Biochemist: The target is a bacterial zinc transporter, or possibly one domain of it. Its sequence is: MSEKSTIEKLQILLPHWVEHNNNHEAEFSKWAEAAGQAGEKSLAELLNKAVASMAATDAILKEALKLVGGPGKEHHHHHHHGHDHDHDHHHN

The starting binder is a nanobody: EVQLVESGGGLVQPGRSLTLSCAASGFTVSTNVMGWYRQAPGKQRELVAAIYGGGTLYADSVKGRFTISRDNAKNSIYLQMNSLRPEDTALYYCAALIISTGDTYWGQGTQVTVSS

In silico complex, binder last:
């Protein structure tokens, strides 16, 4: 059987990289706040700049994810009411 | 519902200034990453400026000419665009990354055209 294609591998990796980045953003944000409370304003600003920079990287990676066709199983979408089918998300 | 509404675009001559505004609803701008992106015809969307807390980031092509700012009371961000050049012509988007979820939201864009 063939190996997973590069595209198929990226469909798995890109969401994982974005999630990993978001965890770092949250951690950097927490420590930027702590640094600011400790009076280290320049350090807090650099950590906040790092958060902004990673968010810009996330935007690029999410665009790449669209190019490869999205993650393999994401069919839950932000949707308007307009379903012509009785697809009720009863609780989710 | 998260919404981002850009305004302030238009047609201006080279060397002039414009201010773009983005009003946000459904989340708080002061606790999330906000940014301006632009896309010229036939090009990839590119970061122009981003702000989080006291930290700002600018694309090299706009440093010294553009300034991002935030008004927490109006839940809005702005882009002051000075010394405009024809290469700044693009559709400008406001964007938000919600730190707690990692979700990104985009506005519809406001057109900036710099031409004689």
């Amino acid at each position: 059987m063939s190996e997973k294609s590069t595209i198929e591998k990226l469909q798995i990796l890109l969401p994982h990289w974005v999630e990993h980045n978001n965890n770092h953003e949250a951690e950097f944000s927490k420590w930027a706040e702590a640094a600011g409370q400790a009076g280290e304003k320049s350090l807090a600003e650099l950590l906040n700049k790092a958060v902004a920079s990673m968010a810009a990287t996330d935007a690029i990676l999410k665009e790449a994810l669209k190019l490869v066709g999205g993650p393999g199983k994401e069919h839950h979408h932000h949707h308007h009411h307009g379903h012509d089918h009785d697809h009720d998300h009863h609780h989710n | 519902e998260v919404q981002l509404v850009e305004s302030g675009g238009g047609l201006v001559q080279p060397g002039r200034s414009l201010t773009l505004s983005c009003a946000a609803s459904g989340f708080t701008v002061s606790t999330n990453v906000m940014g301006w992106y632009r896309q010229a015809p036939g090009k990839q969307r590119e970061l122009v400026a981003a702000i989080y807390g006291g930290g700002t980031l600018y694309a090299d092509s706009v440093k010294g000419r553009f300034t991002i700012s935030r008004d927490n009371a109006k839940n809005s961000i702005y882009l002051q665009m000075n010394s405009l050049r024809p290469e700044d012509t693009a559709l400008y988007y406001c964007a938000a990354l919600i730190i707690s979820t990692g979700d990104t939201y985009w506005g519809q864009g406001t057109q900036v055209t710099v031409s004689s």

Where does it sit?

Structural biologist: On a largely helical surface. Target Val51, Ala52, Ala55, Ala56 and Ala59 form a nonpolar patch, bordered by polar residues including Asn22, Glu25, Ser29, Glu45, Asn48 and Lys62. Numbering is sequential along each chain, without an antibody scheme. All structures and effects of substitutions here are computed predictions, not measurements.

Biochemist: If the p.Gly54Asp/p.Leu97His binder were made, would it lose grip on the target?

Structural biologist: No, its grip is predicted to tighten. In CDR3, Leu97 rests against target Ala55 and Asp58; His97 keeps Ala55 and hydrogen-bonds to target Asn22 and Glu25. In CDR2, Asp54 adds a hydrogen bond to target Asn48, though near the like charge of Glu45. Pairing with the polar border probably helps, but neither substitution can be credited alone. Both carry forward into the reference, the best design so far, against which each candidate is compared.

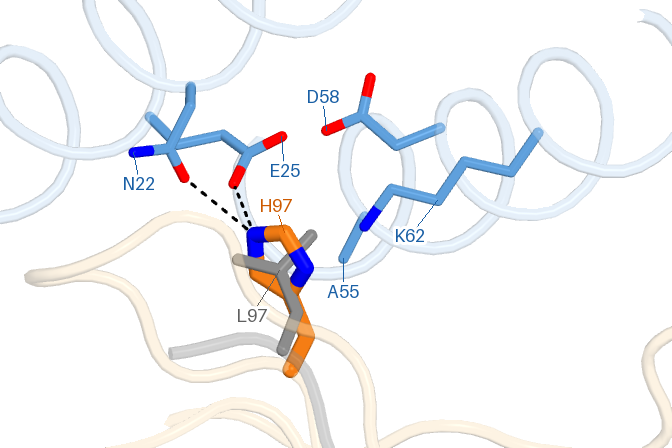
Binder p.Leu97His, old side chain gray and new orange, with target Asn22, Glu25, Ala55, Asp58 and Lys62 in blue. These views use one predicted model apiece and draw its polar contacts as dashes; the text goes by what most predictions agree on, which may be fewer bonds.

Biochemist: Would p.Gly53Ile/p.Gly55Phe make the binder better?

Structural biologist: Probably not; the prediction looks far worse. Both CDR2 glycines skim the target around Asn48, and the candidate cannot be placed reliably. The loop may need their small size or flexibility, but there are no contacts to confirm that.

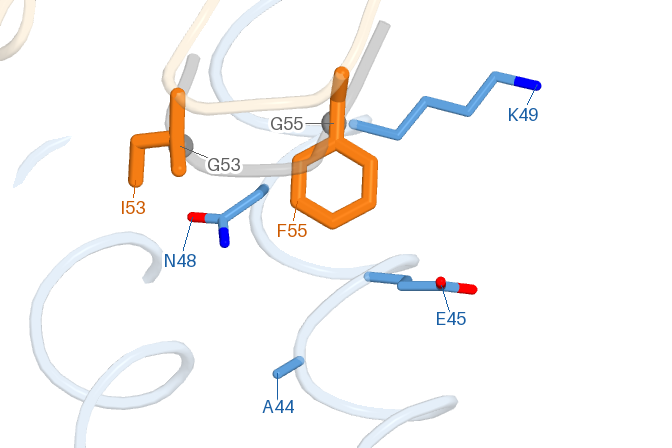
Binder p.Gly53Ile/p.Gly55Phe with target Glu45, Asn48 and Lys49.

Biochemist: For p.Val33Tyr/p.Asp54Ser, which way does binding move, if at all?

Structural biologist: Sharply downward in the prediction. Val33, in CDR1, normally lies against target Ala52 and Ala55, where tyrosine may be too large. With no trustworthy pose, I cannot separate that from replacing Asp54.

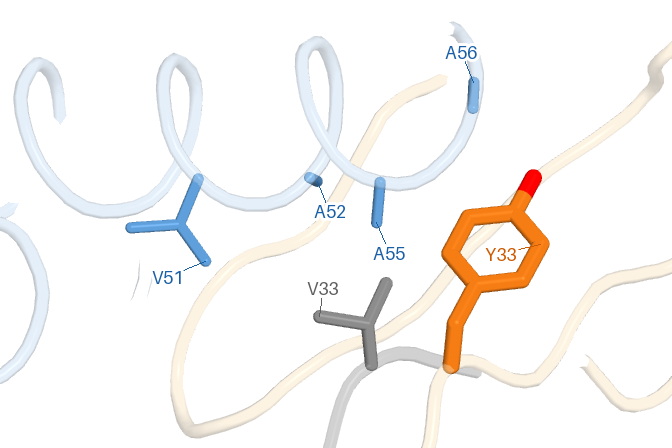
Binder p.Val33Tyr with target Val51, Ala52, Ala55 and Ala56.

Biochemist: Can you tell me whether p.Tyr52Ile/p.Ser100Arg damages the interface?

Structural biologist: No, binding is expected to hold. Ile52 gives up tyrosine's hydrogen bond to target Ser29 but still covers Asn48 and Val51, suggesting that bond is dispensable. Neither serine nor arginine at binder position 100 steadily engages the target. The reference stays.

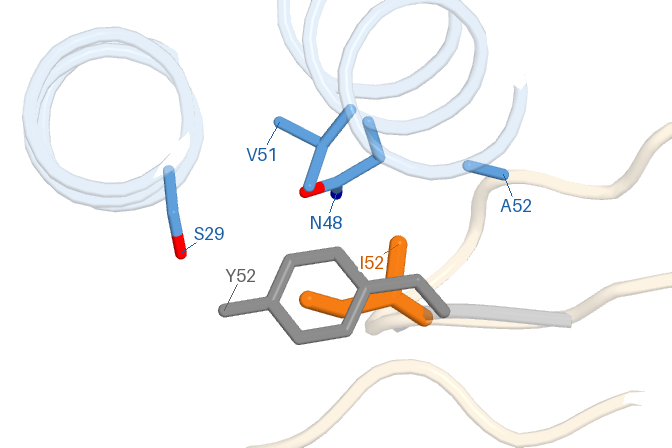
Binder p.Tyr52Ile with target Ser29, Asn48 and Val51.

Biochemist: Would a p.Asp54Ser/p.Gly55Lys variant lose its grip?

Structural biologist: Yes, its modelled grip loosens greatly. No dependable pose emerges. Binder Gly55 lies by target Glu45, Asn48 and Lys49, so a long side chain might crowd the site or distort the turn, but that is conjecture.

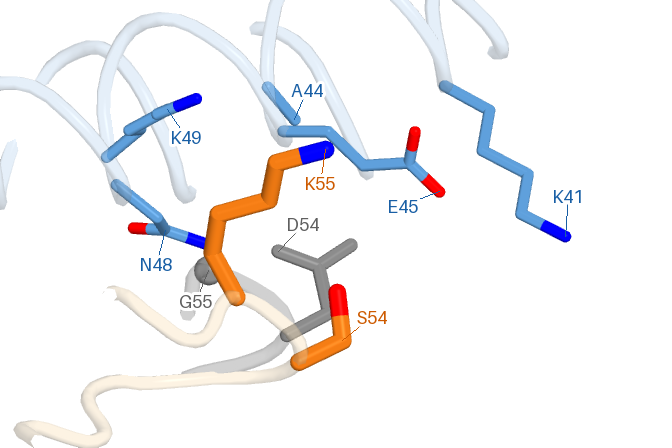
Binder p.Asp54Ser/p.Gly55Lys with target Glu45, Asn48 and Lys49.

Biochemist: Would p.Val33Ile/p.Asp54Thr be an improvement?

Structural biologist: Probably not; it is predicted to be far worse. Ile33 adds target Val51 to valine's contacts, while Thr54 keeps the bond to target Asn48 but leaves Glu45. Binder His97 gains target Asp58, and binder Ile99 loses its backbone hydrogen bond to target Asn22. These modest changes do not explain so large a drop.

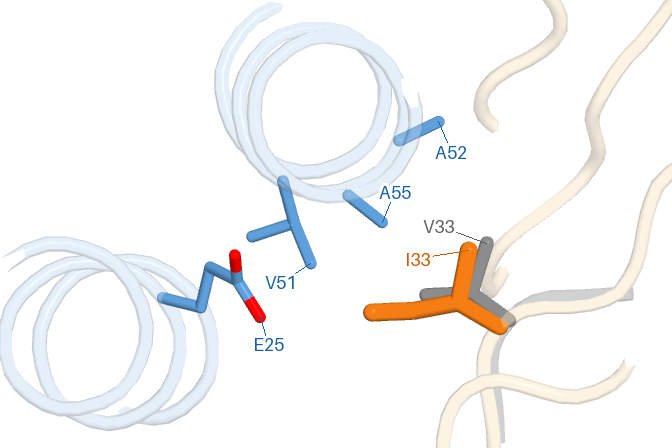
Binder p.Val33Ile with target Val51, Ala52 and Ala55.

Biochemist: What is the direction of any change with p.Val33Phe/p.Gly53Leu?

Structural biologist: Downward: computed binding deteriorates severely. The binder finds no convincing placement. Both substitutions add bulk, one facing target Ala52 and Ala55, the other Asn48, so crowding is plausible even though phenylalanine is nonpolar like the patch.

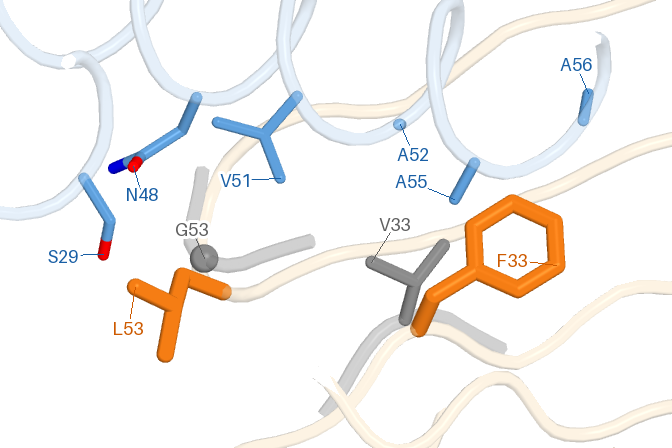
Binder p.Val33Phe/p.Gly53Leu with target Asn48, Val51, Ala52 and Ala55.

Biochemist: Does p.Gly53Lys/p.Asp54Thr harm the interface?

Structural biologist: Yes, predicted binding suffers badly. The binder shifts: Lys53 forms a salt bridge with target Glu33, and Thr54 bonds to target Glu45 instead of Asn48. Binder Tyr52 also turns to Glu45, abandoning target Ser29 and Val51. The new salt bridge apparently cannot make up for the original fit.

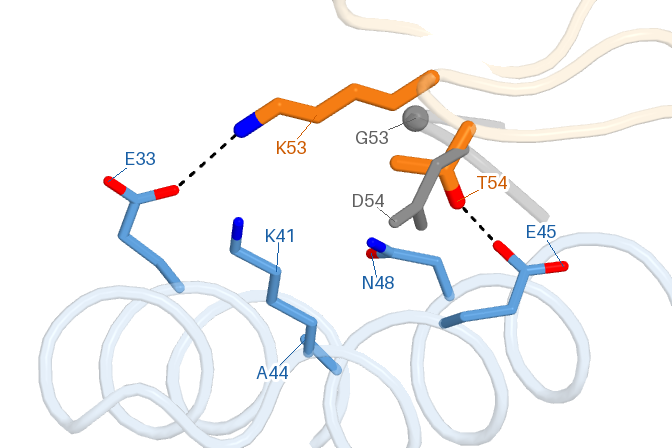
Binder p.Gly53Lys/p.Asp54Thr with target Glu33, Glu45 and Asn48.

Biochemist: If p.Gly53Tyr/p.Thr56Asp were made, would its hold slacken?

Structural biologist: Yes, greatly, according to the prediction. Again the binder moves. Tyr53 meets target Gln37, Asp56 brushes target Glu45 where threonine brushed Lys49, and binder Ile99 loses target Asn22 and Ala26. Changing CDR2 can thus seemingly unseat part of CDR3.

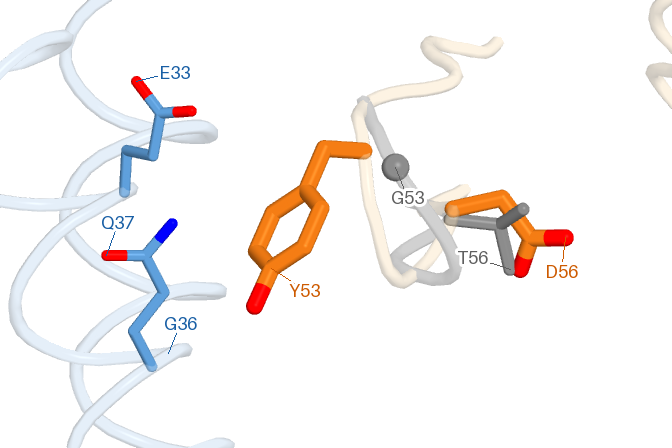
Binder p.Gly53Tyr/p.Thr56Asp with target Glu33, Gly36 and Gln37, the old binder overlaid on the new pose.

Biochemist: Would p.Gly55Trp/p.Thr56Tyr give a better binder?

Structural biologist: Probably not; it looks far worse in the model. Two aromatics replace small residues that only graze the target around Lys49. They may not fit, although the placement is too uncertain to show why.

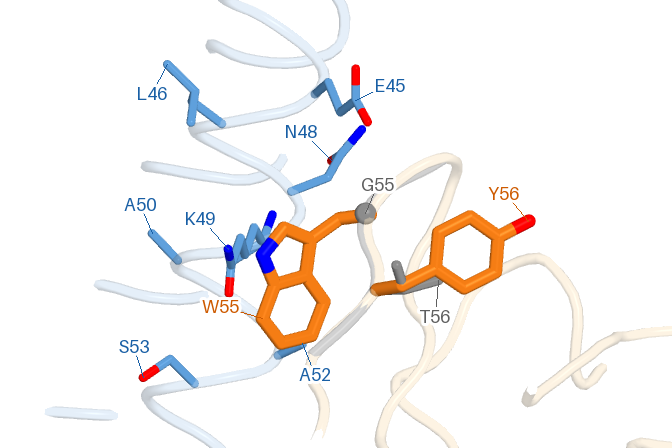
Binder p.Gly55Trp/p.Thr56Tyr overlaid on the earlier pose, with target Glu45, Asn48, Lys49 and Ser53.

Biochemist: Which way, if any, does p.Tyr52Phe/p.Ser100Arg move binding?

Structural biologist: Neither way; predicted binding is about the same. Without the hydroxyl, Phe52 cannot hydrogen-bond to target Ser29, yet still lies against Ser29, Asn48 and Val51. Arg100 again has no steady partner. Binder His97 gains target Asp58 and binder Ile99 loses its bond to target Asn22, so that exchange need not be costly. The reference stays.

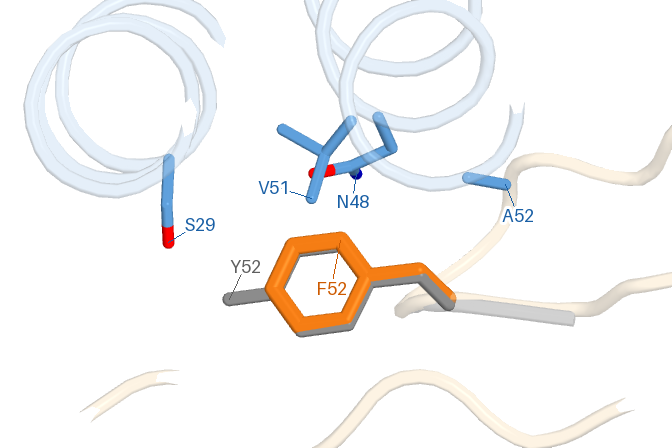
Binder p.Tyr52Phe with target Ser29, Asn48 and Val51.

Biochemist: Can you say whether p.Tyr52Val/p.Leu57Ser damages the interface?

Structural biologist: Yes, binding is expected to suffer greatly. Val52 reaches only target Asn48, losing Ser29 and Val51. Ser57 gives up leucine's contact with target Ser53 and merely grazes Lys49. Both side chains shrink, so lost packing at either could be responsible.

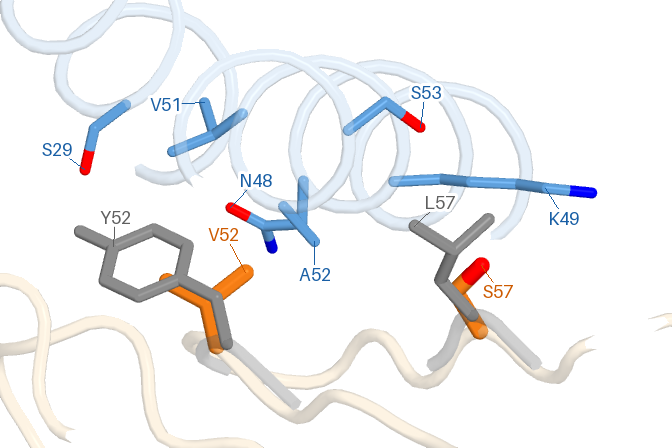
Binder p.Tyr52Val/p.Leu57Ser with target Ser29, Asn48, Lys49, Val51 and Ser53.

Biochemist: Would p.Tyr52His/p.Asp54Ser lose grip on the target?

Structural biologist: No, its computed grip tightens. His52 retains the hydrogen bond to target Ser29 and contact with Asn48 and Val51. Ser54 keeps the bond to target Asn48 without putting a negative charge beside Glu45. Binder Val33 also gains target Val51, and binder Leu57 gains target Lys49. Less repulsion and a closer fit may both contribute, and both substitutions join the reference. Since Ser54 is tolerated here, its earlier partners, Tyr33 and Lys55, look the likelier causes of those losses.

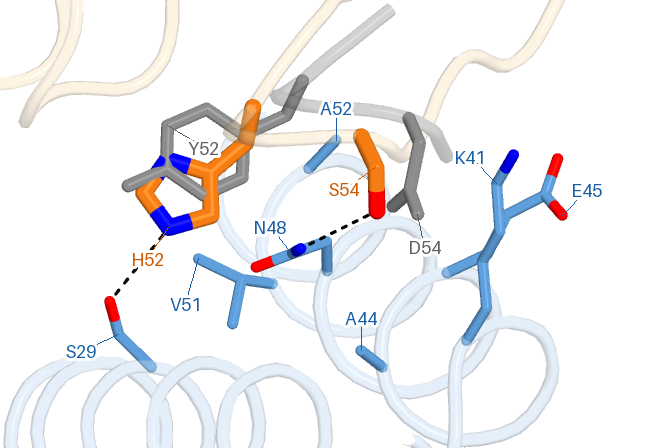
Binder p.Tyr52His/p.Asp54Ser with target Ser29, Glu45, Asn48 and Val51.

Biochemist: Would p.Thr56Gly/p.Thr101Leu improve on that?

Structural biologist: Probably not; the prediction is worse. Gly56 grazes target Lys49 as threonine does, while Leu101 loses a light touch on target Asn22. Binder Gly102 and Thr104 lose their hydrogen bonds to target Lys62, which pairs with binder Asp103 instead, and binder His97 stops nestling against target Glu25. A disturbed CDR3 may be the cost.

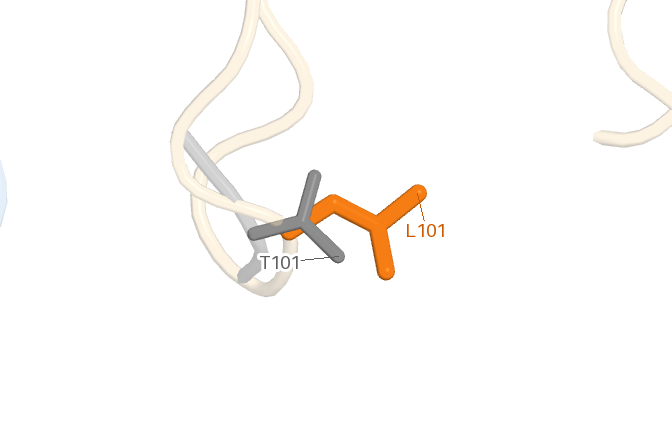
Binder p.Thr101Leu, with no target residue near enough to draw.

Biochemist: For p.Leu57Asp/p.Thr101Asp, what direction does binding take?

Structural biologist: Downward: modelled binding deteriorates. Leu57 spans target Lys49, Ala52 and Ser53; Asp57 keeps Lys49 and hydrogen-bonds to Ser53 but loses Ala52. Asp101 still only brushes target Asn22, and binder His97 loses packing against target Glu25. The polar bond may be a poor trade for leucine's nonpolar surface.

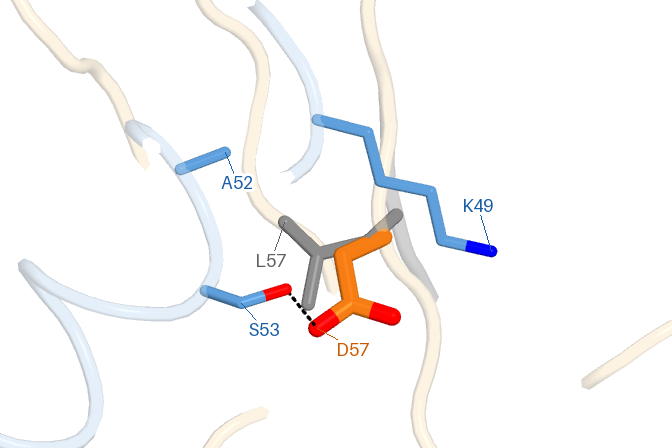
Binder p.Leu57Asp with target Lys49, Ala52 and Ser53.

Biochemist: Is the interface damaged by p.Leu57Asn/p.Ile98Thr?

Structural biologist: Yes, predicted binding suffers severely. Asn57 bonds to target Ser53 but leaves Lys49 and Ala52, while Thr98, like isoleucine, hardly reaches target Asn22. Binder Val33 loses target Val51, and packing against target Glu25 passes from binder His97 to Ile99. Even a neutral polar residue seems unsuited to binder position 57, though Thr98 may share the blame.

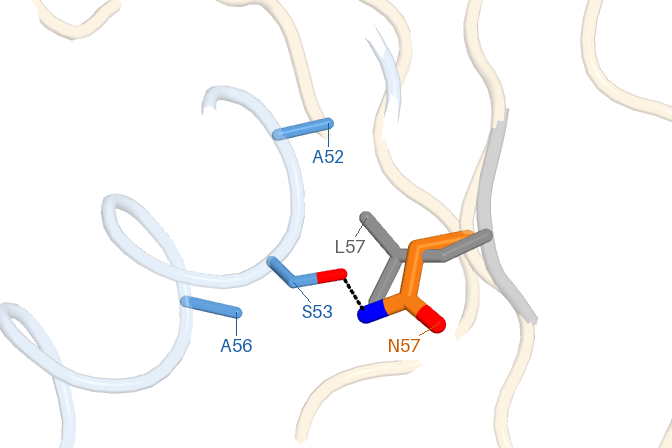
Binder p.Leu57Asn with target Ala52, Ser53 and Ala56, the old binder overlaid on the new pose.

Biochemist: If p.His52Tyr/p.Asp103Glu were made, would its grip weaken?

Structural biologist: Yes, it is predicted to loosen. Tyr52 makes histidine's contacts and adds packing against target Ser29. Glu103 still skims target Lys62, but no longer His81 or Gly82, and binder Ile99 loses its bond to target Asn22. This hints at a preference for histidine, but the contacts give no clear reason and Glu103 could matter.

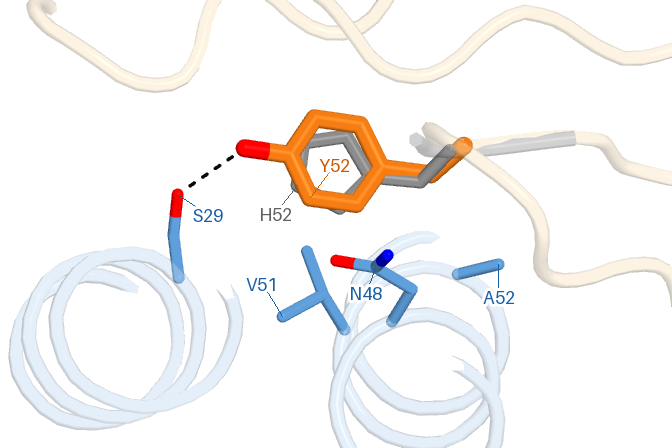
Binder p.His52Tyr with target Ser29, Asn48 and Val51.

Biochemist: Would p.Ala50Phe/p.Ser54Tyr make the binder better?

Structural biologist: Probably not; the computed result is far worse. Ala50 scarcely meets target Ala52, whereas Phe50 covers Ala52, Ala55 and Ala56. However, binder Tyr37, Leu47 and Leu57 lose target Ala59, Ala56 and Lys49 respectively, as though the ring props the surfaces apart. Tyr54 also stays against target Glu45 without serine's bond to Asn48.

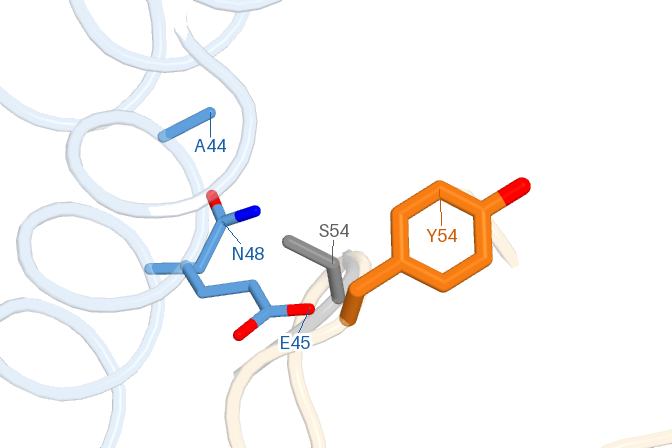
Binder p.Ser54Tyr with target Ala44, Glu45 and Asn48.

Biochemist: Which candidate ranks highest overall?

Structural biologist: The one carrying p.Tyr52His/p.Gly54Ser/p.Leu97His relative to the start. It is predicted to be far better than the starting binder, with moderate confidence in its interface. Its sequence is: EVQLVESGGGLVQPGRSLTLSCAASGFTVSTNVMGWYRQAPGKQRELVAAIHGSGTLYADSVKGRFTISRDNAKNSIYLQMNSLRPEDTALYYCAAHIISTGDTYWGQGTQVTVSS

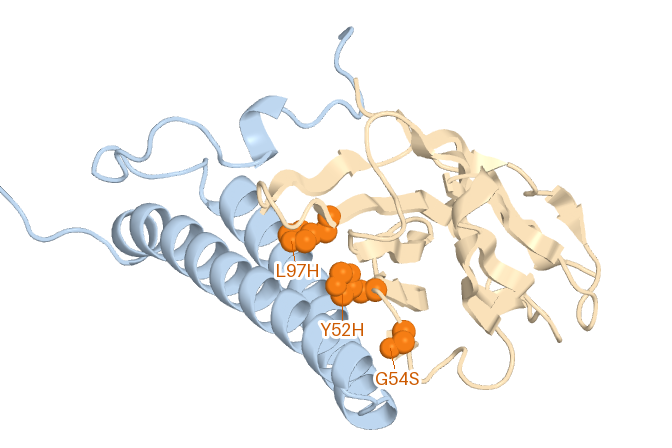
The whole final complex, target pale blue and binder pale orange, with side chains that differ from the start as orange spheres.

Biochemist: So what does this target want from a binder?

Structural biologist: The predictions favor a close-fitting nonpolar center with hydrogen bonds around it. Binder Val33 and Leu57, with framework Tyr37 and Leu47, cover the target's alanine-rich patch. At the border, binder His97 bonds to target Asn22 and Glu25, and small, neutral Ser54 bonds to target Asn48. Binder position 52 seems to need enough reach for target Val51: tyrosine, phenylalanine and isoleucine fare alike, and histidine appears in the best combination. In CDR3, Ile99 meets target Asn22 and Ala26, while Gly102 and Thr104 hold target Lys62.

The predictions disfavor extra bulk at binder positions 33 and 50, large replacements for Gly53 or Gly55, and polar replacements for Leu57. Because the substitutions come in pairs, each preference is an inference, but together they favor keeping the binder seated on the patch over adding contacts that displace it.